A tyrosine sits beside a valine on a surface loop of bacterial O-acetyl-ADP-ribose deacetylase, the target in this example. Nearby lie a glycine-rich loop and several arginines. The binder is a 79-residue minibinder, and all the structures and effects described here are computed predictions, judged at the interface rather than measured.

Target sequence: MKSRIHVLQGDITQLAVDVIVNAANSSLMGGGGVDGAIHRAAGPELLEACQKVRRQQGECPTGHAVITIAGNLPARAVIHTVGPVWRDGEHNEDQLLHDAYLNSLKLAQANGYKSIAFPAISTGVYGFPRAAAAEIAVKTVSDFITRHALPEQIYFVCYDEENSRLYNRLLTQQGDE

Starting binder sequence: GLSPKERVEKAIRKILGENVKFKLVVQDDDDDDDDGGNVLWIEIYFDKISKEDKKKIKEAIRELFKNYKNKRLRIYIKQ

Modelled complex:
């Protein structure tokens, strides 16, 4: 059986997948890190689309996701999801991170998208421990695709080698079960 | 001087005391690109905070960053 889950080291903004996931904050108005990179690559139409979502629903709560056009990105759409700010692990952070991945997958499926790419969510300035976050990401995606044919292909996009090795190790361990 | 994060920390401690516990996230997009992210994002998590104190903190932060690099200021205080 060929794997539906792939690990890439690279720039998520350059991927020609159906949808890329943006690690957003609740405002949807941009930020640093991958959020900033996605907005810069997409051009101003992405921010305009996010502003429209804001007017229609208000903020995007932690653990939730919304979908927009992709502007100048090669992807067809962007799913903006809000992961938790890490405090001490006693503020429902594991569940909220799980929800961010799950709700992104549900949106991609609902829109008929065949491929989705995830950045590392919450592990930047939000401070989620990298190993724990990767475990949640891999388990959430793996559980979802066991039950669902869409998305057909899922990519974990890592910008550094340390994170790439972590995701690959977790996927190997899962296969050995 | 002091970073935006350090300035916010000082303001919070001045209003609520030196021993107050909170988690602070500050995202200051210094990118010259005006297409998105020209926002100073400030997110503060407290275990417990009164409505009055929340208002005092927001007002102090707004004054602190009144003309900061022509950025829009977004302040979120959560419990």
């Amino acid at each position: 059986m060929k794997s539906r889950i792939h690990v890439l080291q690279g720039d998520i903004t350059q991927l020609a997948v159906d949808v890329i996931v943006n690690a957003a904050n609740s405002s949807l108005m941009g930020g640093g890190g991958v959020d900033g990179a996605i907005h810069r690559a997409a051009g101003p139409e992405l921010l305009e689309a996010c502003q429209k979502v804001r007017r229609q629903q208000g903020e995007c709560p932690t653990g939730h996701a919304v979908i927009t056009i992709a502007g100048n990105l090669p992807a067809r759409a962007v799913i903006h999801t809000v992961g938790p700010v890490w405090r001490d692990g006693e503020h429902n952070e594991d569940q909220l991170l799980h929800d961010a991945y799950l709700n992104s997958l549900k949106l991609a499926q609902a829109n008929g998208y065949k491929s989705i790419a995830f950045p590392a969510i919450s592990t930047g300035v939000y401070g989620f421990p990298r190993a724990a976050a990767a475990e949640i990401a891999v388990k959430t995606v793996s559980d979802f695709i066991t039950r669902h044919a869409l998305p057909e292909q899922i990519y974990f996009v890592c910008y550094d080698e340390e994170n790439s090795r972590l995701y690959n190790r977790l996927l190997t361990q899962q296969g050995d079960e | 001087g002091l970073s935006p994060k350090e300035r916010v920390e000082k303001a919070i401690r001045k209003i609520l005391g030196e021993n107050v516990k909170f988690k602070l996230v500050v995202q200051d997009d210094d990118d010259d690109d005006d297409d998105g992210g020209n926002v100073l994002w400030i997110e503060i998590y407290f275990d417990k905070i009164s409505k009055e104190d929340k208002k005092k903190i927001k007002e102090a932060i707004r004054e602190l960053f009144k003309n900061y690099k022509n950025k829009r200021l977004r302040i979120y205080i959560k419990q």

The starting design cannot be placed on the target with confidence. It serves as the current lead until a variant surpasses it, and every replacement is made in the binder.

For V39I, in the second strand, the prediction in a word is neutral. Isoleucine adds one carbon to a similar branched side chain, and neither version finds a reliable position on the target. Valine stays.

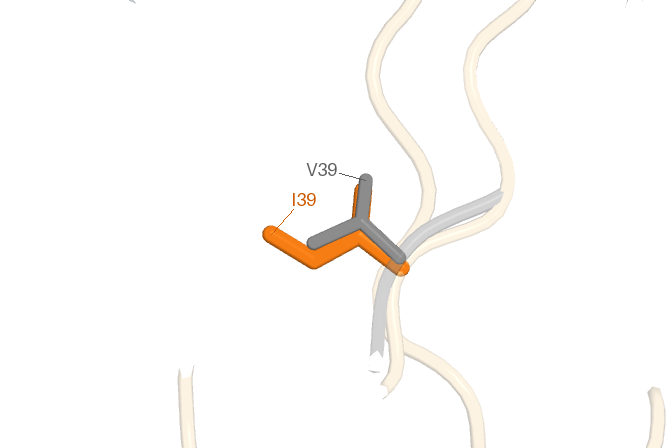
Close-up of V39I, with the old binder overlaid on the new pose and no target residue near enough to draw; close-ups show old side chains in gray, new ones in orange and target residues in blue. The close-ups each come from a single predicted structure, whose polar contacts are dashed; a bond that most other predictions lack is treated as absent in the text.

In terms of predicted binding, the D34Y variant is improved. The replacement puts an aromatic ring in an aspartate-rich loop, and the binder now adopts a credible pose in which Y34 grazes target R40. So light a touch hardly explains the gain, although the ring may offer a packing surface that aspartate lacks. This variant becomes the current lead.

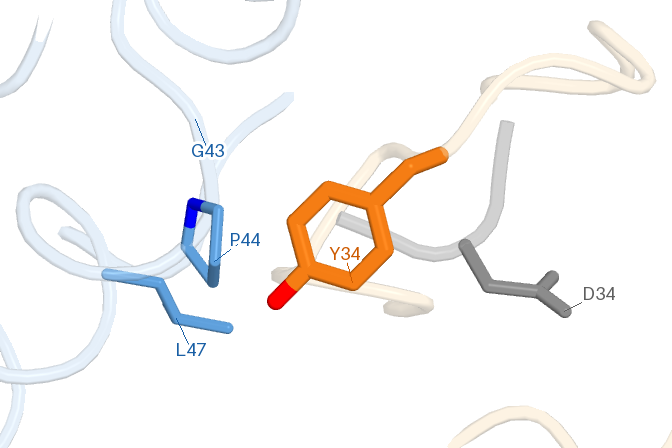
Position 34 in D34Y, with target G43, P44 and L47.

With Q27R and R74F together, modelled engagement of the target falls sharply. In the lead, Q27 of the first strand hydrogen-bonds to target N25 and rests against V125, while R74 of the third strand lies near the like charge of target R54. The variant has no dependable pose. Arginine may fit poorly in the glutamine's place, but the two effects cannot be separated, and both replacements are dropped.

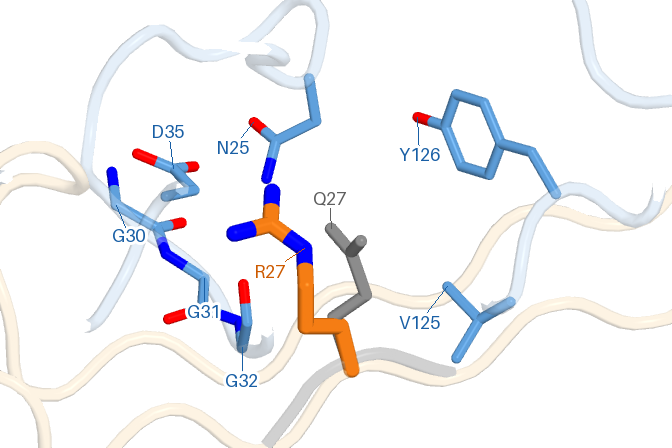
Q27R overlaid on the earlier pose, with target residues including N25, G32 and V125.

The third-strand pair R72M and K78M is predicted to impair binding. R72 only brushes target M29, and K78 only brushes target T62, yet with two methionines the binder's placement becomes uncertain. The loss of two positive charges may matter more than these faint contacts suggest. The lead is retained.

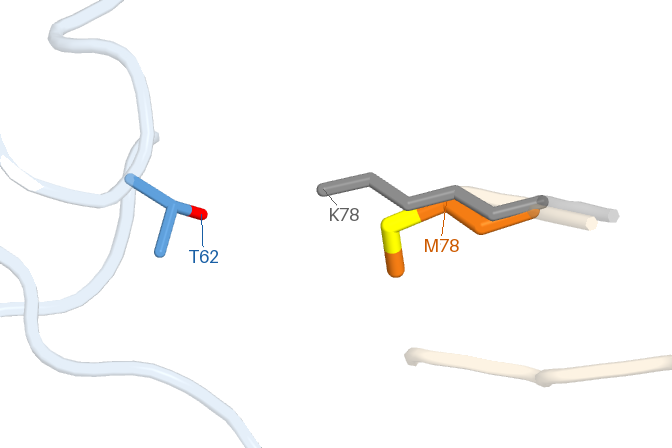
K78M overlaid on the earlier pose, with target T62.

The computed verdict on Y34V is worse. The tyrosine's light contact with target R40 gives way to a complex with no reliable arrangement. Since both aspartate and valine fare less well here, the position probably benefits from a large ring, and Y34 stays.

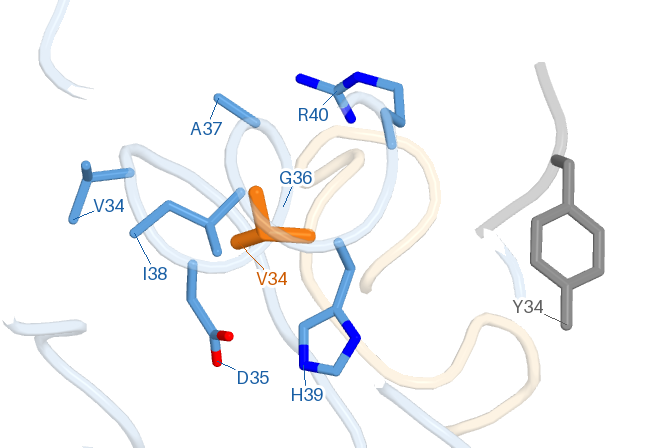
Y34V overlaid on the earlier pose, with target residues 34 to 40, including G36, H39 and R40.

Predicted binding is severely impaired in the variant carrying V25D and V39N. V25, in the first strand, lies against target V85 and Y126, and V39 skims target M29. With both made polar, the pose is no longer trustworthy. Pressing a carboxylate against a hydrophobic patch is a plausible cause, although V39N may contribute. Neither is kept.

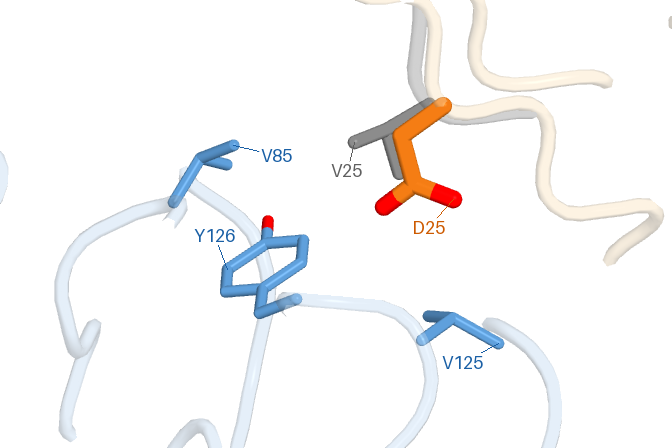
V25D overlaid on the earlier pose, with target V85, V125 and Y126.

Modelled engagement strengthens with W41L, in the second strand. Tryptophan covers target N25, S26 and S27, whereas leucine just reaches N25. Elsewhere, binder K23 gains packing against target R87, D47 a hydrogen bond to target H91, and R74 one to the backbone of target M29. Binder D29 loses its salt bridge to target R40, and Y76 its contacts with target E59. The smaller side chain may let the sheet settle more favorably, and this variant becomes the current lead.

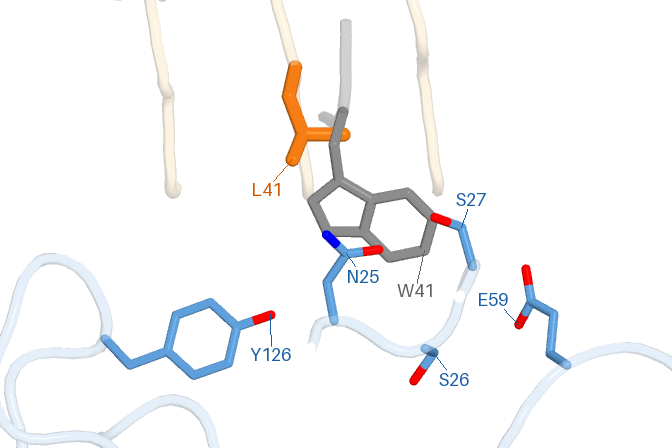
W41L, with target N25, S26, S27, E59 and Y126.

Together, E43P and F46Y are expected to weaken binding greatly. Both lie in the second strand, where E43 packs against and hydrogen-bonds to target Y126, and F46 has only glancing contact with target R87. No convincing pose remains. Proline removes the carboxylate and a backbone hydrogen-bond donor that strands normally use, making it the likelier culprit, though it is not tested alone. The lead stands.

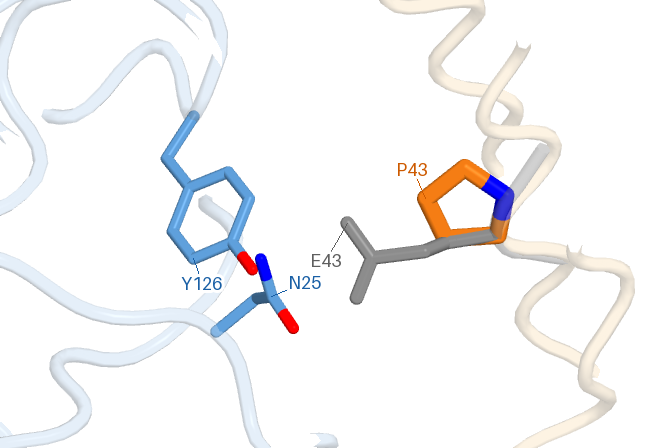
E43P overlaid on the earlier pose, with target N25 and Y126.

For Y45H, the one-word prediction is worse. This second-strand tyrosine spans target V85 and R87, but histidine reaches only V85, and a salt bridge between binder K78 and target E59 also disappears. The smaller, more polar ring probably covers this surface less well, so tyrosine is retained.

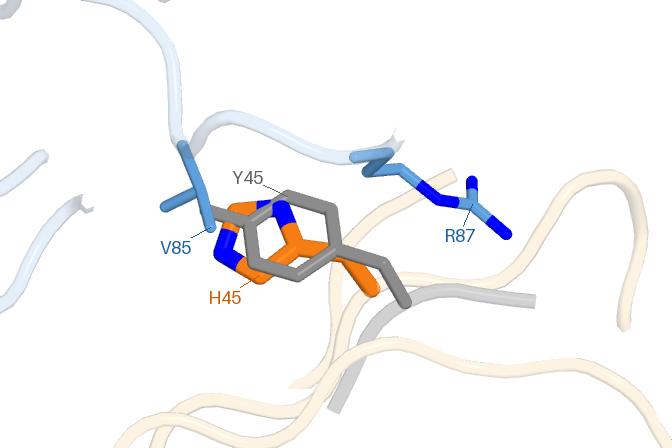
Y45H, with target V85 and R87.

As for R74E, its predicted binding is improved. Arginine's hydrogen bond to the backbone of target M29 is exchanged for packing against target S27 and a salt bridge with target R54. Binder L41 now packs against target N25, and Y76 against target E59. There are costs: R72 nears the like charge of target R54, D31 and D33 lose contacts with target R40, and Y34 loses a hydrogen bond to the backbone of target G31. Removing a positive charge near R54 plausibly helps, and the variant becomes the current lead.

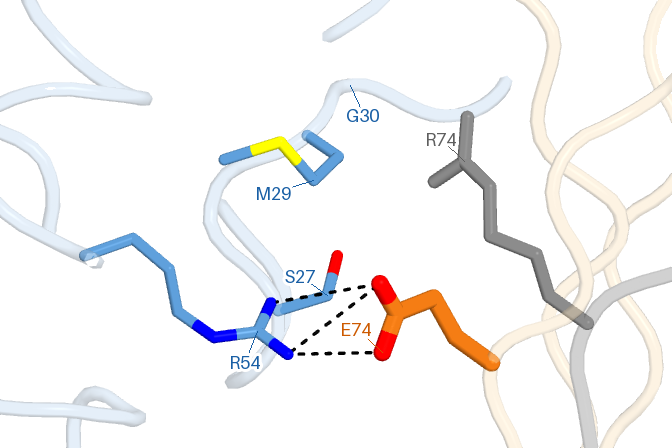
R74E, with target S27, M29, G30 and R54.

Computed engagement holds about steady when V25L is combined with E74Y. Leucine keeps the valine's contacts with target V85 and Y126 but not V125. Tyrosine gives up target S27 and the R54 salt bridge, lying instead against target G30 and G31. The binder takes a different pose, so this need not mean that either replacement is harmless in the original one. The lead is unchanged.

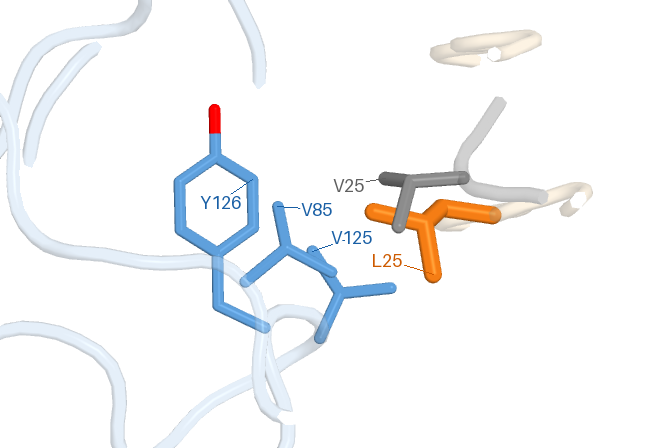
V25L, with target V85, V125 and Y126.

Y45H, now made in the lead that carries E74, is predicted to impair binding severely. Histidine again keeps target V85 and loses R87. This time the pose shifts, separating binder D47 from target H91 and E74 from target S27, while R72 moves away from target R54. The cost of a replacement evidently depends on its background, and Y45 stays.

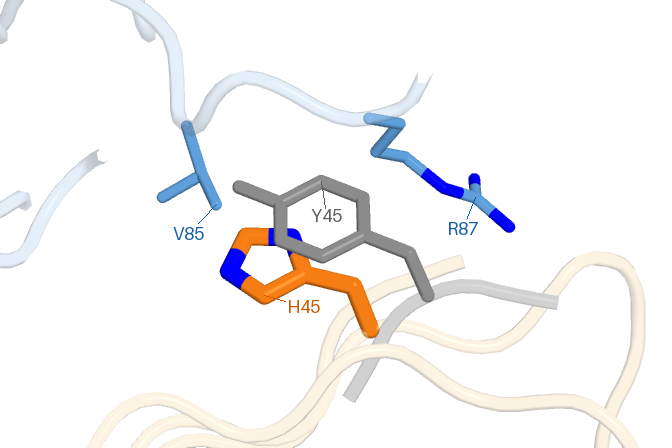
Y45H in the E74 background, with target V85 and R87.

The prediction for E43Y comes down to much worse. Glutamate supplies a hydrogen bond and packing to target Y126, whereas with tyrosine the binder cannot be reliably placed. This single replacement isolates the position and suggests that it needs a slender hydrogen-bond acceptor, which a bulky ring cannot imitate. E43 is kept.

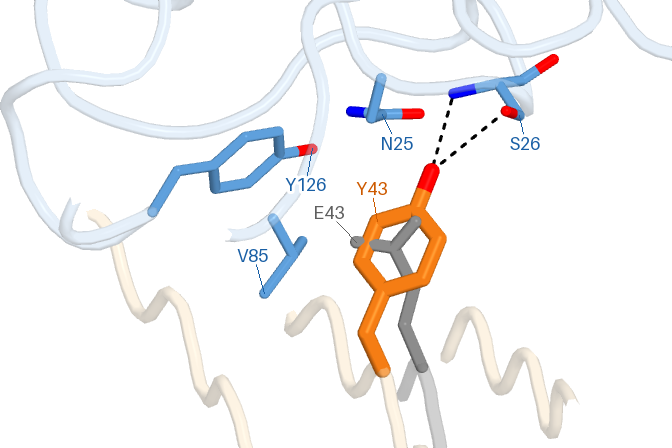
E43Y overlaid on the earlier pose, with target N25, S26, V85 and Y126.

Modelled binding is essentially unchanged in the variant with Y45W and E74D. Tryptophan contacts target V85 but not R87, and the shorter aspartate loses target S27 and R54, merely grazing M29. Binder D29 gains contact with target G32 and a salt bridge to R40, and V39 meets target G31, while Y76 leaves target E59 and R72 leaves target R54. These shifts may balance out. Because tryptophan also misses R87, that loss alone may not explain the histidine results. Neither replacement is adopted.

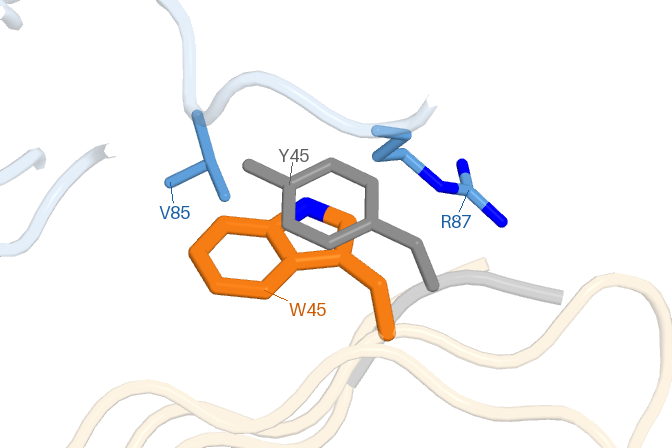
Y45W, with target V85 and R87.

Predicted engagement drops steeply with L41K and D47N. In the lead, L41 rests on target N25, and the loop residue D47 forms a salt bridge with target R87 and a hydrogen bond with H91. The variant has no secure pose. Placing a charge at a packing position and neutralizing a salt-bridge partner could each be responsible, and both are discarded.

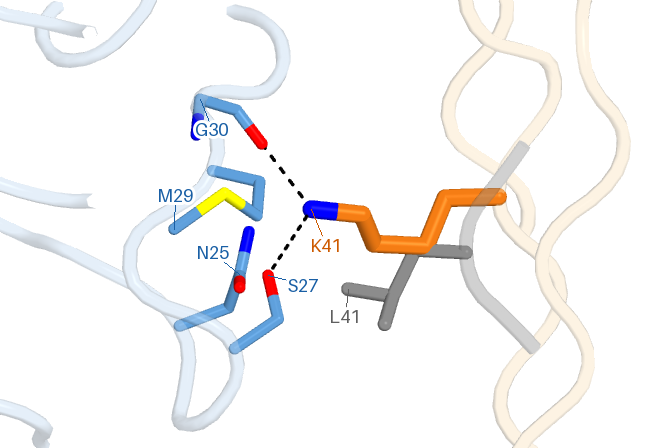
L41K overlaid on the earlier pose, with target N25, S27, M29 and G30.

The combination of E59K and Y76L is computed to improve binding. Binder position 59, in the second helix, makes no lasting target contact with either side chain. In the third strand, Y76 lies against target S27 and E59, whereas leucine lies against S26 and S27. Binder D29 gains a salt bridge to target R40, and D31 packs against that arginine. R72 trades its proximity to target R54 for a hydrogen bond to the backbone of M29, while E74 loses target S27 and the R54 salt bridge. Leucine may seat the sheet better, but an indirect effect of K59 cannot be excluded. Both are carried forward.

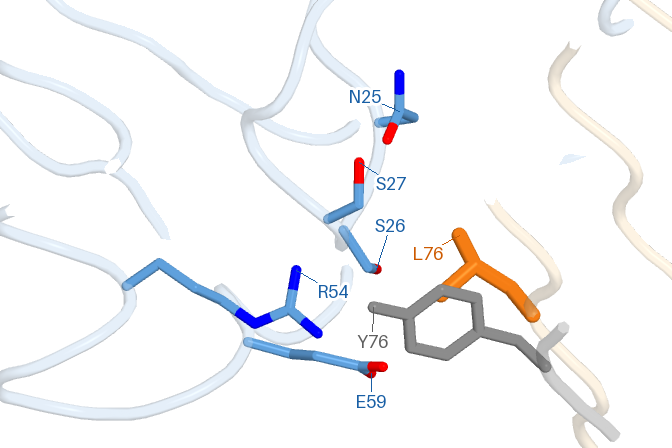
Y76L, with target N25, S26, S27, R54 and E59.

This variant is the best overall. It carries D34Y, W41L, E59K, R74E and Y76L, has a confidently modelled interface, and is predicted to bind far better than the starting design.

Final binder sequence: GLSPKERVEKAIRKILGENVKFKLVVQDDDDDDYDGGNVLLIEIYFDKISKEDKKKIKKAIRELFKNYKNKRLEILIKQ

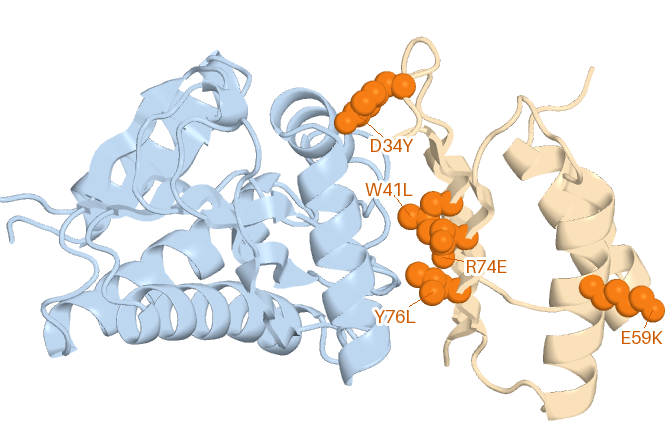
The final complex, with the target in pale blue, the binder in pale orange and side chains that differ from the start as orange spheres.

For this target, the predictions favor a sheet that covers the patch formed by V85, V125 and Y126. The binder does so with a hydrophobic residue at 25, glutamine at 27, a glutamate at 43 that hydrogen-bonds to target Y126, and a large aromatic ring at 45. Binder K23 adds packing, and D47 pairs with target R87. Along the target's N25 to S27 loop, leucine is preferred to tryptophan at binder position 41, and perhaps to tyrosine at 76, with K78 hydrogen-bonding to target S26.

Around target R40, the models favor an acidic binder loop, with salt bridges from D29 and D31 and a tyrosine at 34 that ends up against target H39, R40 and G43. Glutamate is preferred to arginine at binder position 74, although its salt bridge to target R54 appears dispensable. The clearest replacements to avoid are aspartate or valine at 34, tyrosine at 43 and histidine at 45. Proline at 43, added charges at 25, 27 or 41, and the loss of charge at 47, 72 or 78 are also suspect, though each is tested only as part of a pair.